Editing an antibody Fv against MarR

The target was the multiple antibiotic resistance protein MarR from Alphaproteobacteria, a member of a family of bacterial transcriptional regulators. The site was a mostly helical stretch near the C-terminus, running from acidic residues and alanines into a cluster of arginines and lysines.

Target sequence: MANDTIADYLVYQVARAHRRLHGELDDLLQEEGVQVEHWRVLDILSDGRGRSMGELASLVLMNHPALTKMLDKMVSNALVHRLPDINDARRVLVFITESGRALHDRIKEAVDAHDEALNRKLGKRDVARLKQILDTLDHAN

Starting Fv: VH: QVQLVQSGAEVKKPGASVKVSCKASGYTFTRYNMNWVRQAPGQGLEWMGEIYGGPLGTYYDEKFQGRVTMTRDTSISTAYMELSRLRSDDTAVYYCARTGYSGDSSLAYWGQGTTVTVSS VL: DIQMTQSPSFLSASVGDRVTITCRASQSSDTELAWYQQKPEKAPKRLIYKASNLDSGVPSRFSGSGSGTEFTLTISSLQPEDFATYYCQQGWTRTITFGQGTKLEIK

The predicted pose of the binder on its target:
């Protein structure tokens, strides 16, 4: 099938879908004054484990300068804090605070409900297939 | 506690339309789907479709495409199901129903049902 | 669409009996399978969700099992109040489908 417009390209379609889904989740989180990336940091750290900047950047899908700027704001709001790695004092790890966990727990039900509604809209079987395809793209190399 | 309260019984003639309401309470209406299920006398359960309480839209079973319209009014936490061009085999009890907790596609909460009778 | 077929369609049993109702899916429904009890003139009541999880307030004599294409509902010791019609339901696809029902009568 020929690609008659930019919208026919797979890369373009994925970018549009991401933009819409990310925006919908941002709108949901607006009531709590957080962005999707703030939520991701809180959720990743919710297991109590500290993470380095590199680990967080990869998991949150942000470049290091942007993540550093966001984390500085989260530290100033007492949601996370930085501590030297017990096993290597030259490394700095980011940890969730008690306030950060309270915020995480407060909004988790809403985020999970939104994800379930999205799964219903698309159908769980099709979502499972889509996730397999996306994993294939991520691991093709 | 989640409660779903439906509008009262309706008697309609063939060719007319019916609009059933389902008022929800005890949860954040805009975060869940409302489902509509009907049951003809002596028959099983038949899923008609769903409407998301928020902006994600509707999805209808193919059997009802073109005849069913599901809407909602978030200001009063109420969902509606309208079925047009009624036929005698549309005589049924119509239920609204909501899913349970997150991660669950089954219908944990049911309205009391609305009997719609279609007769000449 | 995934078609759900229950067996048996009709069952007669005595108080105290162990009862098993089977639901077979035309395609895998993973574990997105629920069981409902419906008594005459009443809305369905969910008993089991995600194939094996007992809903709140449901007696422990009810249990569910299975995955993929075959699922069972078991009542370990039938009580007089268990007279009802039982439905399975899959939620794995966009279109939700129900089994045709199993009418359980108490002898």

Numbering is sequential along each chain, not by an antibody scheme. All structures and changes in binding were predicted computationally, and none was confirmed by measurement.

At the start, heavy-chain CDR-H1 and CDR-H2 lay over target Ala110, Ala113 and Ala117, while light-chain CDR-L3 ran along target Arg120 to Arg125. Salt bridges joined heavy-chain Arg31 to target Glu31, heavy-chain Glu50 to target Arg120, and light-chain Glu32 to target Lys124. Each step was made on the current lead, initially this Fv, and compared with it.

Step 1. With heavy-chain R31L+T58I, predicted binding improved. In CDR-H1, Leu31 gave up the arginine's salt bridge to target Glu31 but still rested against target Ala110. Heavy-chain position 58, in CDR-H2, had no lasting target contact before or after, and light-chain Arg94 lost its packing with target Leu122. A nonpolar side chain may suit the surface near Ala110, but the contacts did not clearly explain the gain. This variant became the current lead.

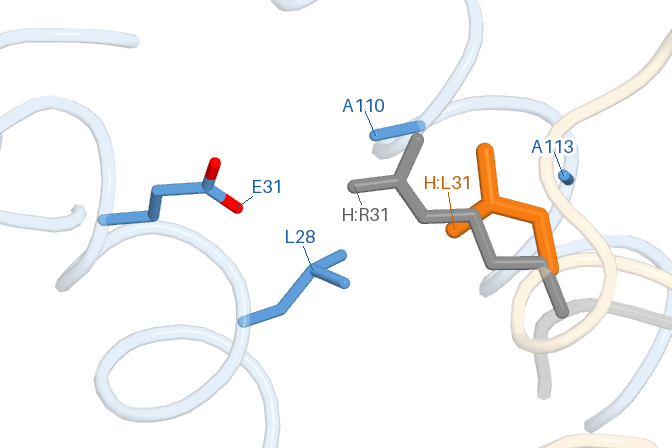
Heavy-chain R31L near target Leu28, Glu31, Ala110 and Ala113, with the old side chain gray, the new one orange and target residues blue. Here and below, any dashes link polar atoms that lie close in one sampled model; a bond that most other predictions lack is treated as absent in the text.

Step 2. The thing to know about light-chain E32Y+W92D was that it greatly weakened the predicted interaction. Glu32 in CDR-L1 had paired with target Lys124. Trp92 in CDR-L3 had covered target Lys124, Arg125 and Ala128, bonding backbone to backbone with the first two. The variant could not be placed reliably, possibly because it lost both a charge partner and a broad aromatic surface. The current lead stayed.

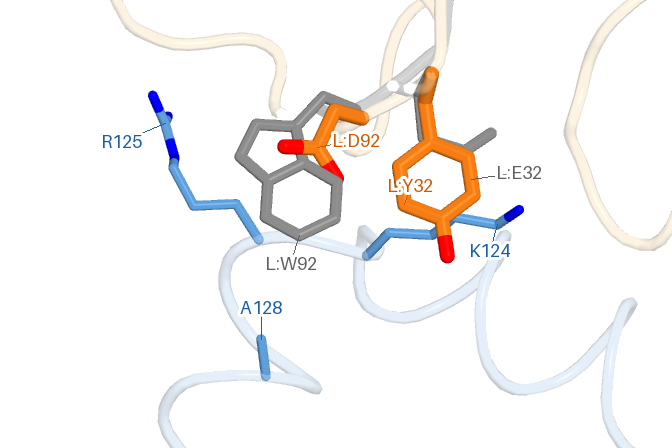
Light-chain E32Y+W92D, overlaid on the earlier pose, with target Lys124, Arg125 and Ala128.

Step 3. The heavy-chain N33V+L56I mutant was computed to be strongly affinity-reducing. Asn33 in CDR-H1 had grazed target Ala117 and Arg120, and Leu56 in CDR-H2 had sat against target His114 and Ala117. No dependable binding geometry emerged. Both new side chains branch next to the backbone and may have fitted poorly against the helix. Neither was kept.

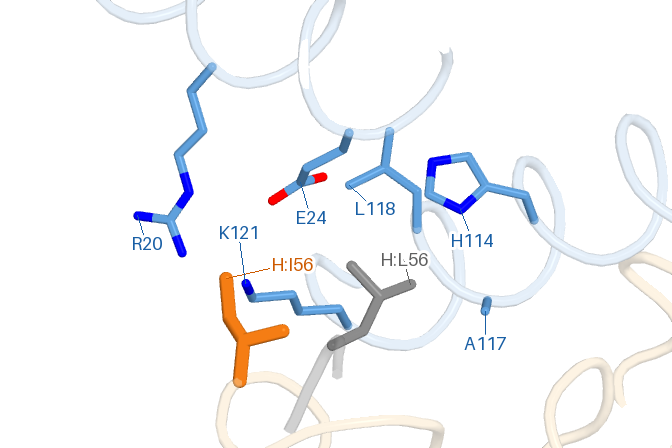
Heavy-chain L56I, overlaid on the earlier pose, with target His114, Ala117, Leu118 and Lys121.

Step 4. For heavy-chain G53A + light-chain S29V, the predicted outcome was a gain of affinity. Ala53 in CDR-H2 brushed target Ala117, where glycine had made no stable contact, and packing on that alanine passed from heavy-chain Tyr52 to heavy-chain Asn33. Light-chain position 29, in CDR-L1, did not engage the target in either form. The edits may have steadied their loops, although their effects could not be separated. Both entered the current lead.

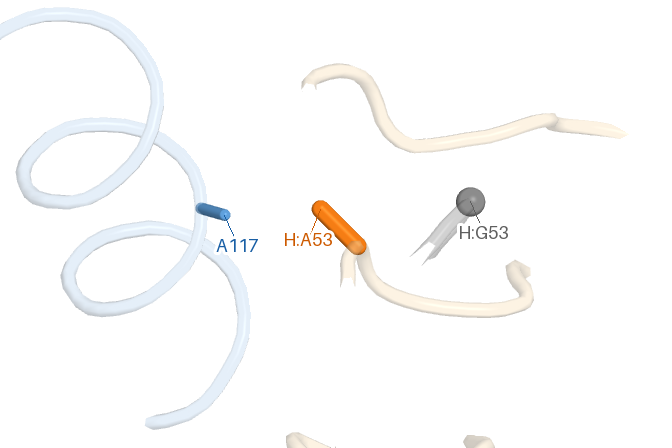
Heavy-chain G53A with target Ala117.

Step 5. On the matter of heavy-chain Y52L + light-chain G91D, predicted binding was about unchanged. Leu52 in CDR-H2 kept the tyrosine's contact with target Lys121 but not with Arg120. Asp91 in CDR-L3 formed a salt bridge to target Lys124, which glycine had only skimmed. Elsewhere, heavy-chain Leu31 and Ser105 gained contacts, while heavy-chain Leu56 and Gly103 lost their backbone hydrogen bonds. Gains and losses may have cancelled, and the current lead was retained.

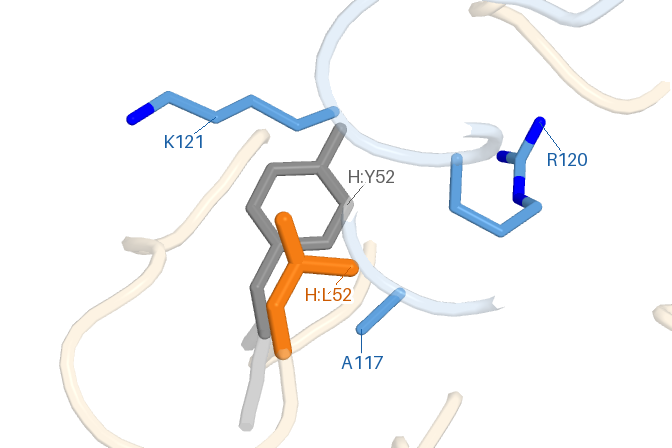
Heavy-chain Y52L with target Ala117, Arg120 and Lys121.

Step 6. Heavy-chain S105E + light-chain Q27W was predicted to weaken the interaction severely. Ser105 in CDR-H3 had lightly touched target Arg120 and Lys124, and Gln27 in CDR-L1 had hydrogen-bonded to target Arg125. The new complex was too uncertain to read. Glutamate might have been crowded or repelled by nearby target Glu116, or tryptophan might have cost the bond to Arg125. The pair was dropped.

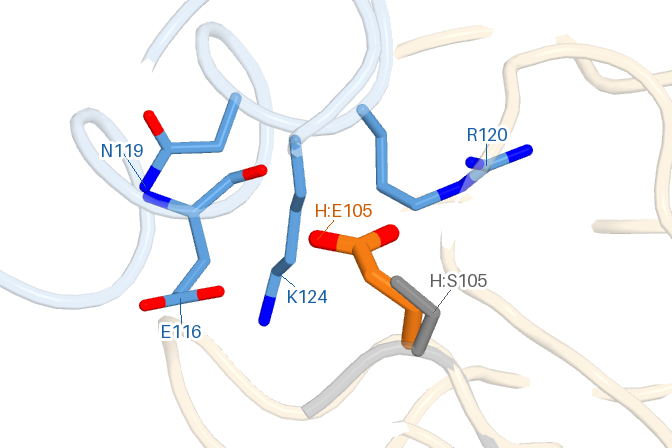
Heavy-chain S105E, overlaid on the earlier pose, with target Glu116, Asn119, Arg120 and Lys124.

Step 7. The mutant heavy-chain Y52K + light-chain G91P was classed by prediction as strongly affinity-reducing. Heavy-chain Tyr52 had leaned on target Arg120 and Lys121, while light-chain Gly91 had marginal contact with target Arg120 and Lys124. No trustworthy pose remained. Lysine plausibly brought positive charge into an already basic patch, and proline may have distorted CDR-L3. The current lead stood.

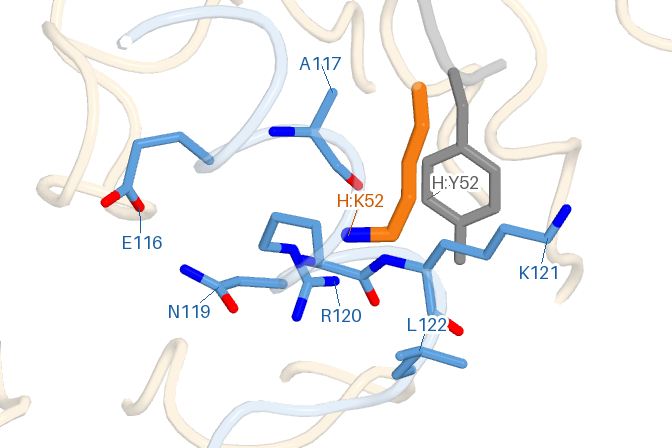
Heavy-chain Y52K, overlaid on the earlier pose, with target Ala117, Arg120 and Lys121.

Step 8. For heavy-chain P55N+L56D, the predicted outcome was a large loss of affinity. In CDR-H2, Pro55 had made no persistent contact, but Leu56 had packed against target His114, Ala117 and Lys121, its backbone bonding to the lysine. The variant's position on the target was unresolved. Burying aspartate against this partly nonpolar surface was probably costly, and removing proline may have loosened the loop. Both edits were discarded.

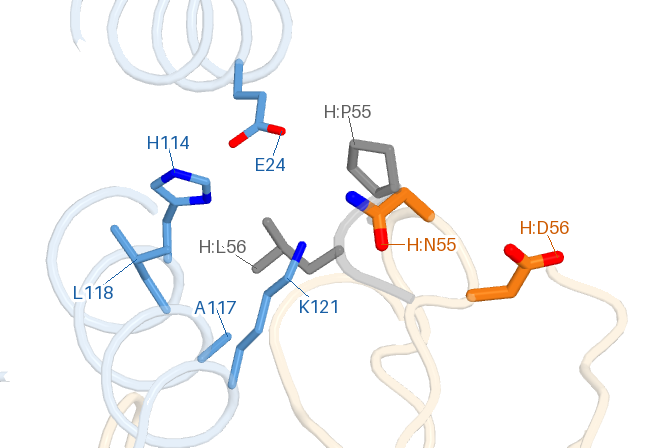
Heavy-chain P55N+L56D, overlaid on the earlier pose, with target Glu24, His114, Ala117 and Lys121.

Step 9. With heavy-chain Y32N+Y101L, predicted binding suffered badly. Tyr32 in CDR-H1 had hydrogen-bonded to target Glu109 and covered Ala113, whereas asparagine scarcely reached target Glu109 and Ala110. Leu101 in CDR-H3 packed against Glu109, which its predecessor had only grazed. The pose shifted: heavy-chain Thr30 and Pro55 met target Glu31 and Glu24, respectively, and heavy-chain Tyr52 left target Arg120 and Lys121 for Ala117. Tyr32 may have helped hold the Fv in register along the helix. The current lead was unchanged.

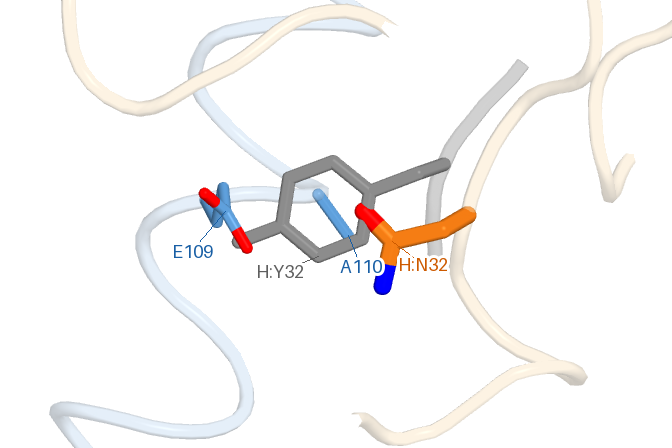
Heavy-chain Y32N with target Glu109 and Ala110, the old binder overlaid on the new pose.

Step 10. The thing to know about heavy-chain Y101K + light-chain E32Q was that it greatly weakened the modelled interaction. Lys101 in CDR-H3 turned a faint contact with target Glu109 into a salt bridge. Light-chain Gln32 still lay against target Lys124 but no longer paired with its charge. That pairing may have mattered more, especially with light-chain Lys50 close to the same target lysine, although loss of the Tyr101 ring could also have contributed. Neither edit was kept.

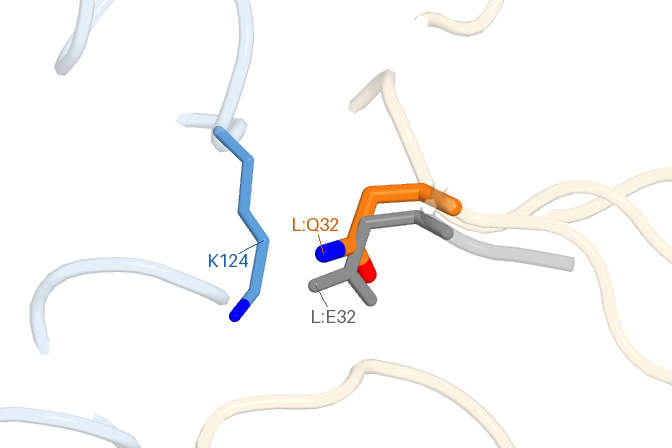
Light-chain E32Q with target Lys124.

Step 11. The heavy-chain L56I+G103P mutant was computed to be affinity-reducing. Ile56 preserved the contacts with target Ala117 and Lys121 but lost His114. In CDR-H3, Pro103 only brushed target Glu116 and Lys124, without glycine's backbone hydrogen bond to the lysine. New hydrogen bonds from heavy-chain Ser105 to those same residues apparently did not compensate. The variant was set aside.

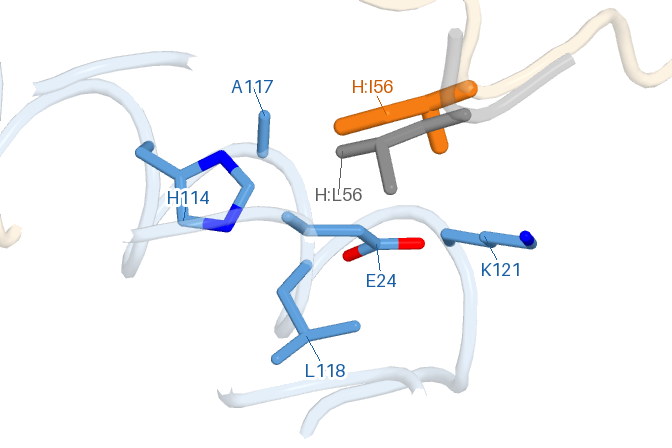
Heavy-chain L56I with target His114, Ala117, Leu118 and Lys121.

Step 12. For heavy-chain D104R + light-chain T93Q, the predicted outcome was a steep loss of affinity. Asp104 in CDR-H3 had lain at the fringe of target Glu116 and Lys124, and the backbone of Thr93 in CDR-L3 had bonded to target Arg120. With no reliable pose, the cause stayed unclear, though repulsion between the new arginine and target Lys124 was one possibility. The current lead stayed.

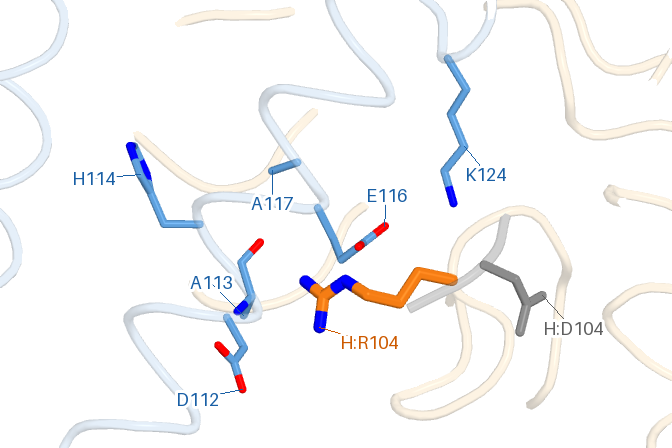
Heavy-chain D104R, overlaid on the earlier pose, with target Asp112, Glu116 and Lys124.

Step 13. On the matter of heavy-chain P55H + light-chain W92E, predicted binding suffered severely. Pro55 in CDR-H2 had no regular target partner, whereas Trp92 in CDR-L3 had spanned target Lys124, Arg125 and Ala128. New contacts could not be assigned with confidence. As in step 2, an acid seemed a poor substitute for the ring even beside basic residues, though neither step isolated that edit. The pair was not adopted.

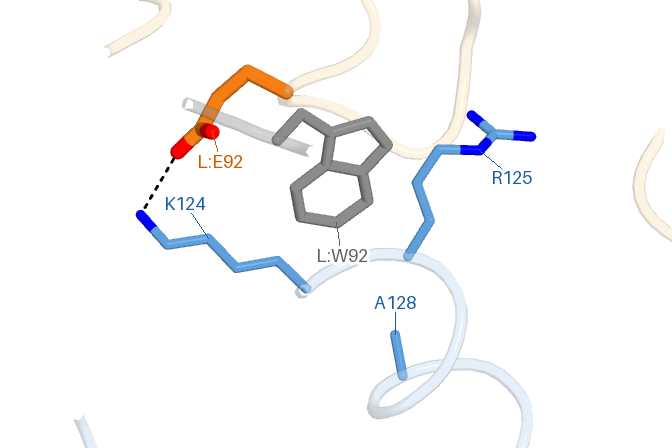
Light-chain W92E with target Lys124, Arg125 and Ala128.

Step 14. Heavy-chain Y52T+G103K was predicted to weaken the interaction. The short Thr52 lost the tyrosine's packing against target Arg120 and Lys121, and heavy-chain Leu56 lost its backbone bond to Lys121. Lys103 in CDR-H3 made only glancing contact with target Glu116 and Lys124, forfeiting the backbone bond to the latter. These losses probably outweighed added packing between heavy-chain Tyr32 and target Glu109. The current lead was retained.

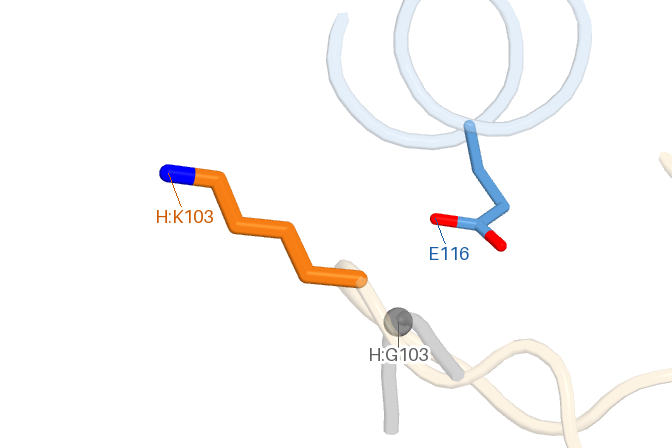
Heavy-chain G103K with target Glu116.

Step 15. The heavy-chain E50R+L56V mutant was classed by prediction as strongly affinity-reducing. Glu50 in CDR-H2 had formed a salt bridge with target Arg120, so arginine probably turned attraction into repulsion. Valine also shortened the side chain that had reached target His114, Ala117 and Lys121. No convincing complex was obtained, and both edits were dropped.

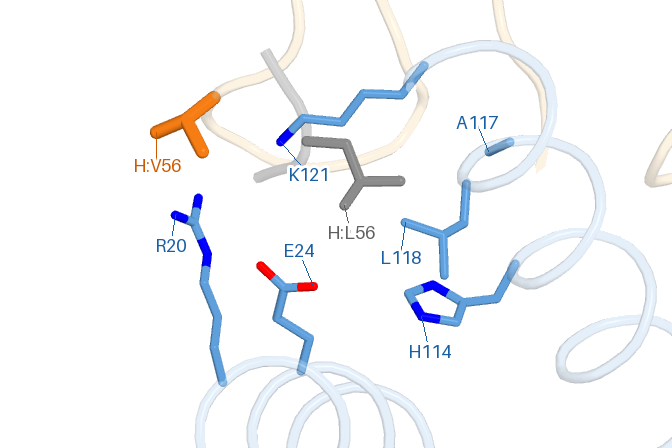
Heavy-chain L56V, overlaid on the earlier pose, with target His114, Ala117, Leu118 and Lys121.

Step 16. For heavy-chain T99L+G103Y, the predicted outcome was a gain of affinity. In CDR-H3, Leu99 packed against target Arg120, where threonine had made no lasting contact. Tyr103 kept the backbone bond to target Lys124, lay across target Asp115, Glu116 and Asn119, and hydrogen-bonded to Asp115. Heavy-chain Leu31 also reached target Glu109. Either edit may have helped by extending the interface while preserving existing contacts. Both entered the current lead.

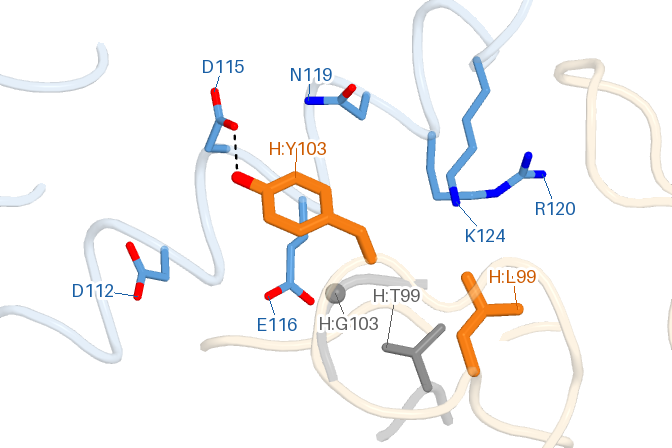
Heavy-chain T99L+G103Y with target Asp115, Glu116, Asn119, Arg120 and Lys124.

The best design was that of step 16, carrying heavy-chain R31L+G53A+T58I+T99L+G103Y and light-chain S29V. It was predicted to bind far better than the starting Fv, and its interface was modelled with confidence.

Final Fv: VH: QVQLVQSGAEVKKPGASVKVSCKASGYTFTLYNMNWVRQAPGQGLEWMGEIYAGPLGIYYDEKFQGRVTMTRDTSISTAYMELSRLRSDDTAVYYCARLGYSYDSSLAYWGQGTTVTVSS VL: DIQMTQSPSFLSASVGDRVTITCRASQSVDTELAWYQQKPEKAPKRLIYKASNLDSGVPSRFSGSGSGTEFTLTISSLQPEDFATYYCQQGWTRTITFGQGTKLEIK

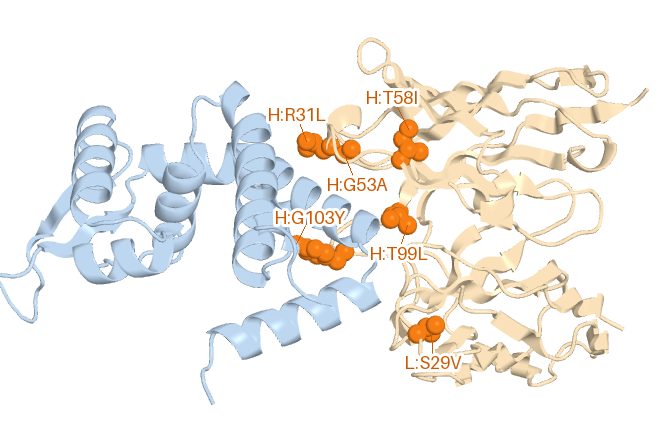
The whole final complex, with the target pale blue, the binder pale orange and side chains that differ from the start as orange spheres.

Because all edits came in pairs, the preferences of single positions remained inferences. At the basic end of the site, the predictions favored acids at heavy-chain Glu50 and light-chain Glu32, facing target Arg120 and Lys124. Around these, they favored aromatic or nonpolar packing against the target's long arginine and lysine side chains, supplied by heavy-chain Tyr52 and Leu99 and light-chain Trp92. Leucine at heavy-chain 52 was tolerated alongside light-chain G91D.

Along target Glu109 to Asn119, the predictions favored heavy-chain leucines at 31 and 56, a small alanine at 53, and tyrosines at 32 and 103 that could both pack and hydrogen-bond. They disfavored variants that neutralized or reversed the paired acids, put charge at heavy-chain 52 or 56 or light-chain 92, replaced heavy-chain Leu56 with isoleucine or valine, or placed proline or lysine at heavy-chain 103. A new salt bridge alone did not ensure a predicted gain, and the best design added packing while keeping its backbone hydrogen bonds to target Arg120, Lys121, Lys124 and Arg125.